# Designing a minibinder against the thioesterase YigI

The chemical problem at this site is to cover nonpolar side chains while accommodating the charges around them. The target, medium/long-chain acyl-CoA thioesterase YigI from Bacillales, presents leucine, isoleucine and methionine, with acidic residues in one region and basic loops in another.

Target sequence: MSCQKDPLLAEALTKFEESPFWNWLGLEAHRIEPGEVQLKLAIRPDFLNVVRSVHGGVYASILDTTMGFTVRSLAGYPVVTVNMNIHYLKATNQGNLWSKGRIISMGKSLATAEAYIYDDEENPLAHSTGTFKMVRNK

Starting binder, 65 residues: MSEEDAERIRRLIERIRIILQGMDDVVEDPSEDDEEYMPRLLYLLKYSIEQLIEAIEKAERRAQQ

Binder helix 1 lies against target L74, I103 and M106. An acidic loop faces target K108 and R136 and leads into helix 2, which reaches the target's N-terminal region. All structures and binding changes here are computed, not measured. Every substitution is in the binder, and each trial is compared with the parent sequence, the best design so far.

## 1. I19D + D29Y

There is reason to expect that I19D + D29Y makes binding much weaker. In the parent, I19 rests against target L74 and loop residue D29 meets target K108. The variant cannot be placed reliably, though a charge beside leucine and a lost acid beside lysine are both plausible costs.

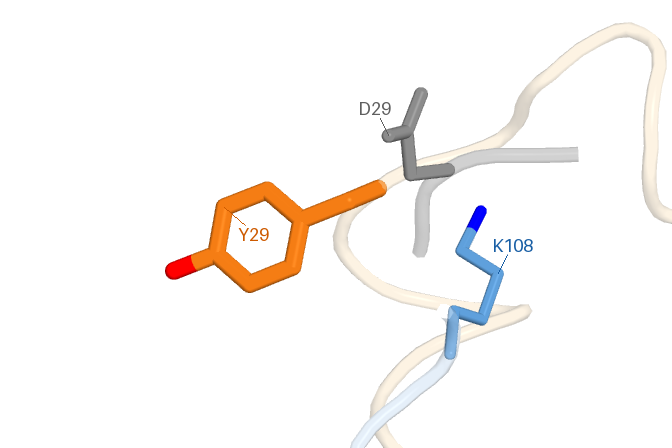
D29Y near target K108, with the old side chain gray, the new one orange and target residues blue. Each close-up shows one of several predicted models, with close polar atoms joined by dashes; the description keeps to bonds found in a majority of the models.

## 2. G22A + L44M

G22A + L44M is predicted to strengthen binding. In helix 1, A22 trades glycine's backbone hydrogen bond with target M106 for nonpolar contact. In helix 2, M44 keeps leucine's contacts with target P34 and L74 and also reaches L8. Binder D29 gains a salt bridge to target K108, while Q21 and D25 lose hydrogen bonds. Fuller nonpolar coverage may explain the gain, and both substitutions enter the parent sequence.

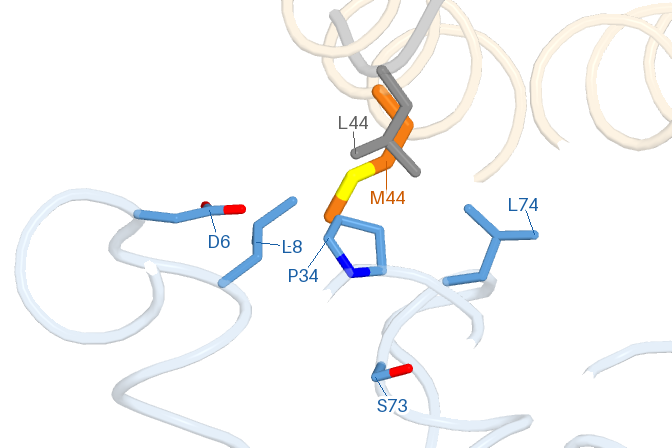
L44M among target L8, P34 and L74.

## 3. D25E + L41W

Per the model, binding moves downward after D25E + L41W. E25 adds a hydrogen bond to the target K108 backbone. Where L41 only grazes target M106, W41 spreads over A75, M106, K108 and M134. Binder Y37, however, loses its hydrogen bonds and its contact with target M134, suggesting that the indole crowds its neighbor.

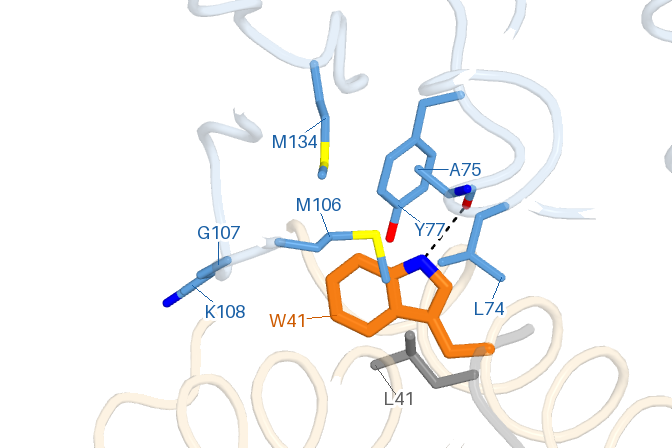
L41W beside target A75, M106, K108 and M134.

## 4. E36D + M44Y

After E36D + M44Y, the binder is expected to roughly match the parent's affinity. D36 hydrogen-bonds to target Y77, which E36 hardly reaches. Y44 keeps methionine's contacts and adds hydrogen bonds to target D6 and the L9 backbone. These bonds may only repay the cost of removing water from polar groups. The parent stays.

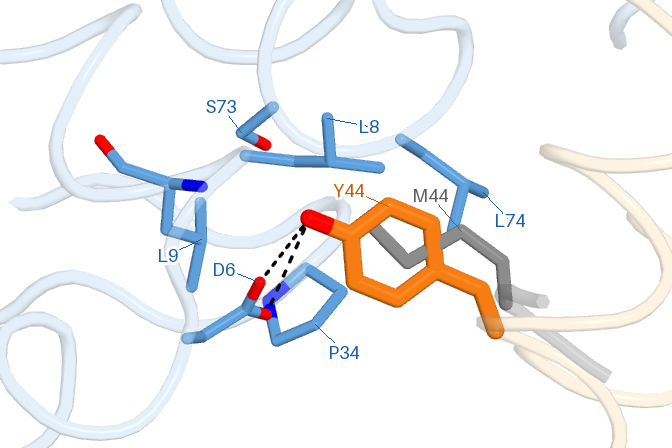
M44Y among target D6, L8, L9, P34 and L74.

## 5. R8K + E14D

The likely predicted effect of R8K + E14D is weaker binding. In the starting complex, these helix 1 residues form salt bridges, R8 with target E33 and E14 with target R102. Neither replacement holds a lasting contact. Both keep their charge but are shorter, so reach probably matters.

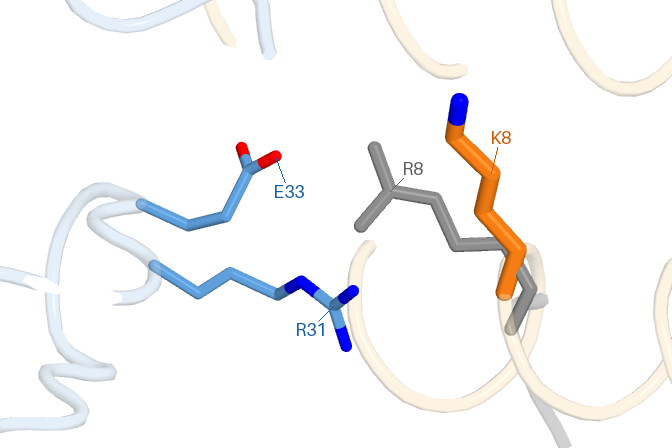
R8K near target R31 and E33.

## 6. A22G + Y37E

A22G + Y37E is expected to make binding far weaker. A22 touches target M106, while Y37 in helix 2 nestles among target Y77, K108, M134 and R136 and hydrogen-bonds to the G107 backbone. The model finds no dependable arrangement for the variant. Since the starting design accommodates G22, suspicion falls mainly on exchanging the ring for a carboxylate.

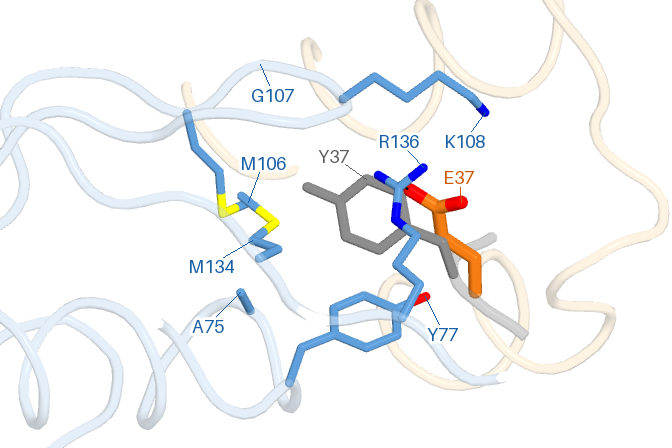
Y37E near target Y77, G107, K108, M134 and R136.

## 7. Y37Q + Y43F

Y37Q + Y43F weakens predicted binding. Q37 keeps the main-chain hydrogen bond to target Y77 and bonds to the K108 backbone, but gives up the ring's contacts with M134 and R136. Farther along helix 2, F43 loses tyrosine's hydrogen bond to target D6 and its contact with L8. Either loss could matter.

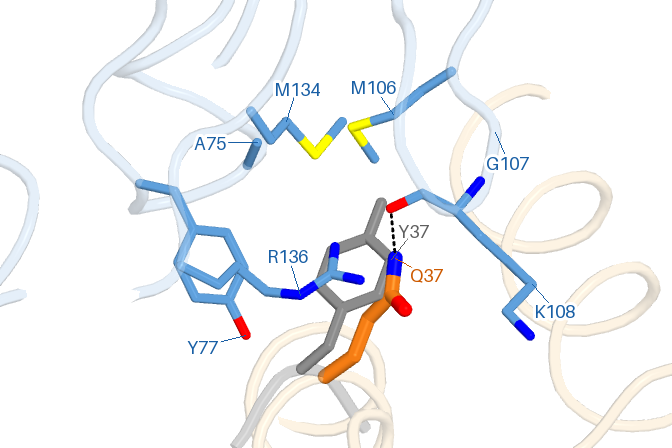
Y37Q near target Y77, K108, M134 and R136.

## 8. Q21E + Y37A

Modelled binding moves sharply downward after Q21E + Y37A. Position 21 in helix 1 only brushes target M106 with either side chain. A37 retains just the main-chain bond to target Y77. The vacated ring site is the likelier cause, though the new charge may contribute.

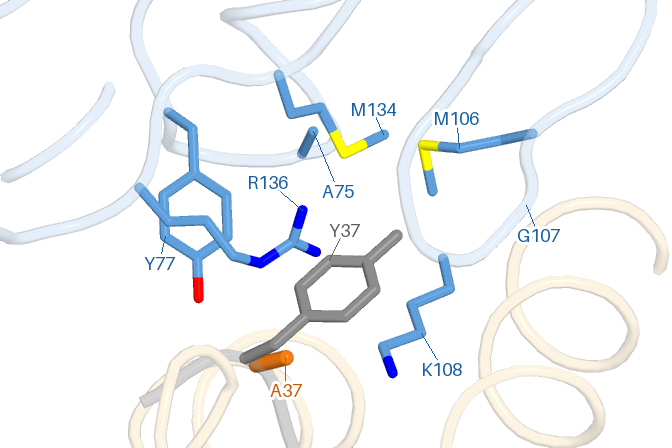
Y37A near target Y77, K108, M134 and R136.

## 9. Y37W + R40S

After Y37W + R40S, the model expects a loss in affinity. W37 preserves broad contact, but replaces tyrosine's hydrogen bonds with one to the target A75 backbone. S40 scarcely reaches target L8, A75 and G76, which R40 covers. Binder A22 also loses target M106, and D29 its salt bridge. The larger ring may shift the interface, or the missing arginine may be responsible.

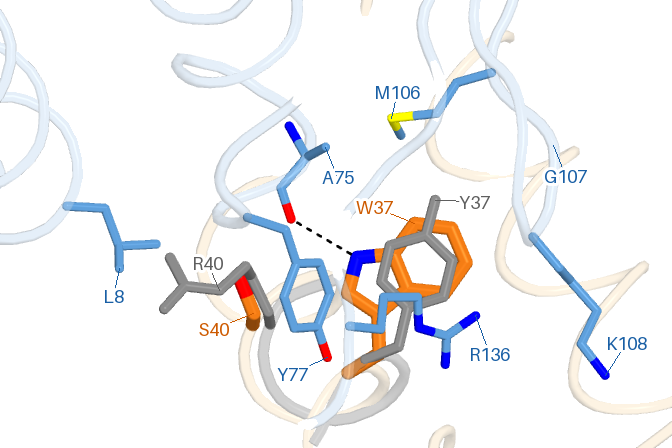
Y37W + R40S with target L8, A75, Y77, K108 and R136.

## 10. I19N + S31N

The expected effect of I19N + S31N is that binding gets weaker. N19 largely gives up isoleucine's contact with target L74, while loop position 31 stays at the fringe of target K108. A polar amide is probably a poor cover for leucine.

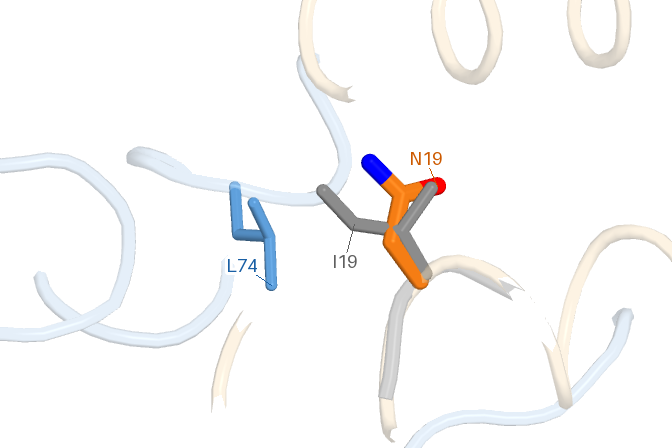
I19N beside target L74.

## 11. I19F + Q21A

The model gives reason to expect much weaker binding with I19F + Q21A. The substitutions remove the isoleucine against target L74 and a glutamine that skims target M106, and no trustworthy complex emerges. Phenylalanine is nonpolar too, so position 19 may be selective for shape, although Q21A cannot be excluded.

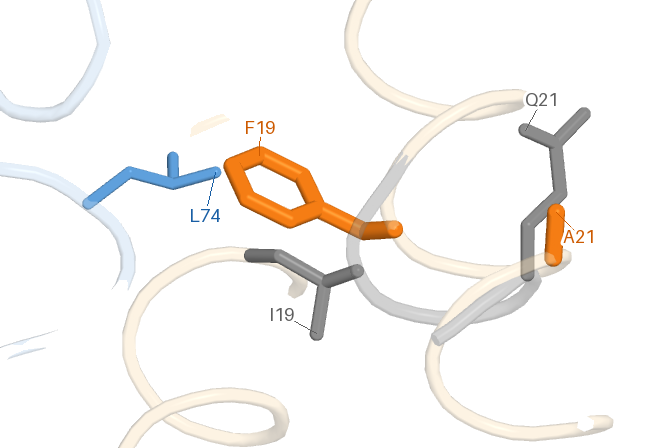
I19F beside target L74.

## 12. D29T + D33N

D29T + D33N in the binder's loop is computed to weaken binding. T29 keeps the main-chain hydrogen bond to target K108 but loses the salt bridge. N33 gains a main-chain bond to target R136, which D33 barely meets. Removing negative charge beside these basic residues plausibly outweighs that gain.

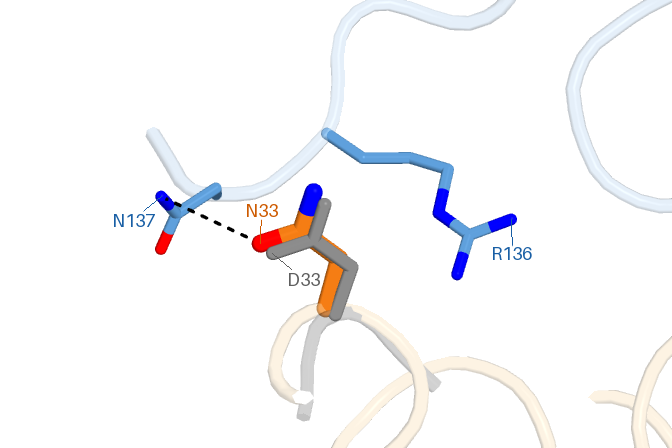
D33N near target R136 and N137.

## 13. D25S + Q51E

Per the model, D25S + Q51E moves binding upward. The small S25 adds target G107 to aspartate's contact with K108. In helix 2, Q51 has no stable partner, whereas E51 hydrogen-bonds to the backbone of target M1, and binder Y47 now touches M1 too. A closer fit at either end could account for the gain. Both substitutions are carried forward.

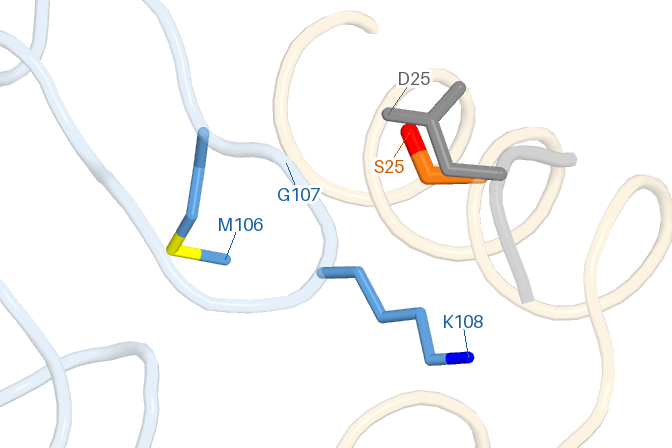
D25S beside target M106, G107 and K108.

## 14. E36D + Y47L

After E36D + Y47L, the binder shows a predicted gain in affinity. D36 forms a salt bridge with target K138, where E36 only skirts Y77. L47 keeps tyrosine's contact with target M1, and binder S31 loses a hydrogen bond to target K108. The bridge may help, but E36D gave no net gain alongside M44Y, so the credit is unresolved. The pair joins the parent sequence.

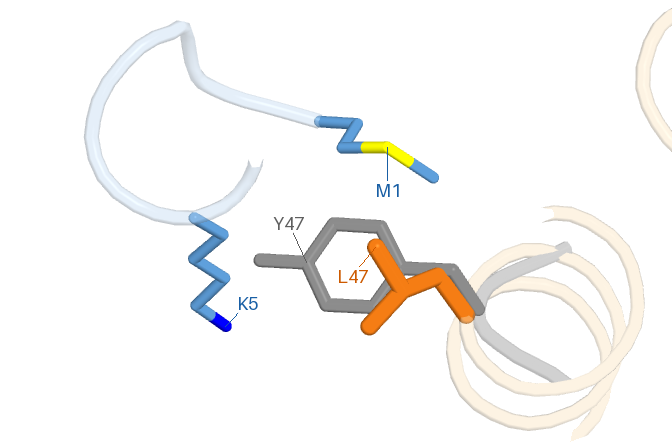
Y47L near target M1 and K5.

## 15. S31W + E51M

S31W + E51M most likely makes binding weaker, according to the model. W31, like serine, hardly engages target K108. M51 loses glutamate's hydrogen bond and contact with target M1, and binder L47 lets go of M1 as well. This suggests that the glutamate helps hold the target's N-terminus.

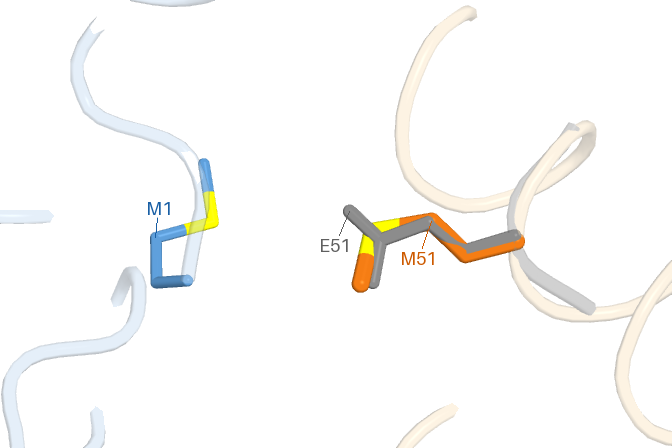
E51M near target M1.

## 16. D29L + E51L

There is reason to expect weaker binding from D29L + E51L. L29 retains the main-chain bond to target K108 but not the salt bridge, and L51 detaches from target M1. Binder S25 and S31 gain hydrogen bonds to target K108, apparently too little to replace the carboxylates.

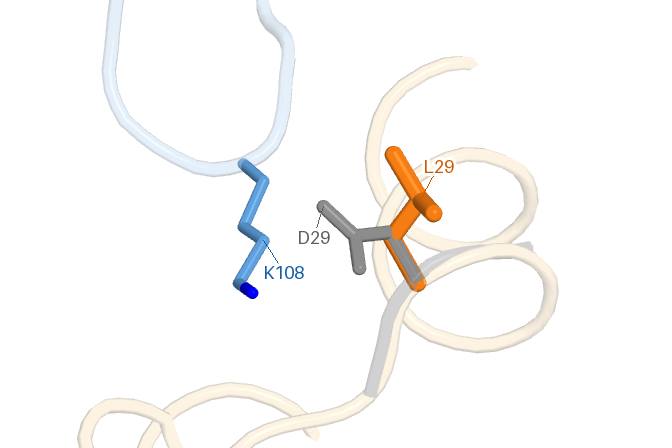
D29L beside target K108.

## The resulting design

The best design comes from trial 14 and carries G22A + D25S + E36D + L44M + Y47L + Q51E. Its interface is modelled with confidence, and it is predicted to bind far better than the start.

Final sequence: MSEEDAERIRRLIERIRIILQAMDSVVEDPSEDDEDYMPRLLYMLKLSIEELIEAIEKAERRAQQ

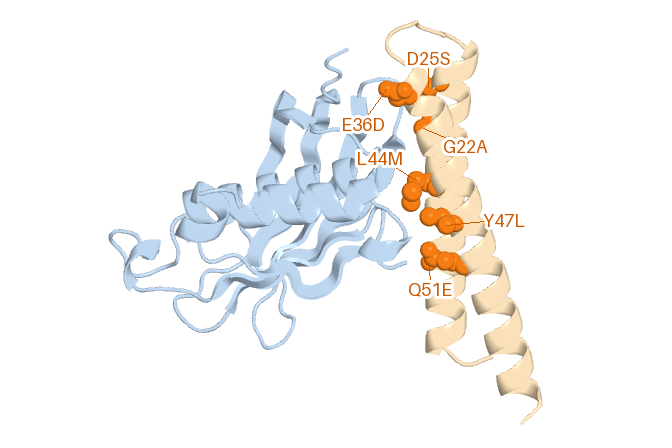
The final complex, with the target pale blue, the binder pale orange and side chains that differ from the start as orange spheres.

## What this target wants from a binder

Because substitutions come in pairs, preferences at single positions are inferences. The predictions favor a nonpolar center, with binder I18, I19, A22 and M44 covering target P34, L74, I103 and M106. They also favor tyrosine at binder position 37, whose ring lies among target Y77, K108, M134 and R136 while its hydroxyl can hydrogen-bond. Every variant replacing I19 or Y37 fares worse.

Around this center, the predictions favor complementary charges with enough reach. Binder R8, R11 and R15 meet target E33, and R40 meets target D6. Binder D29, D34, E35 and D36 face the basic patch of target K108, R136 and K138. Small S25 fits beside target G107, while L47 and E51 engage target M1.

The predictions argue against polar or aromatic residues at binder position 19, tryptophan at 41, shortening the side chains at 8 and 14 together, and removing the acids at 29 or 51. Added contacts appear to be worth little when they displace existing ones.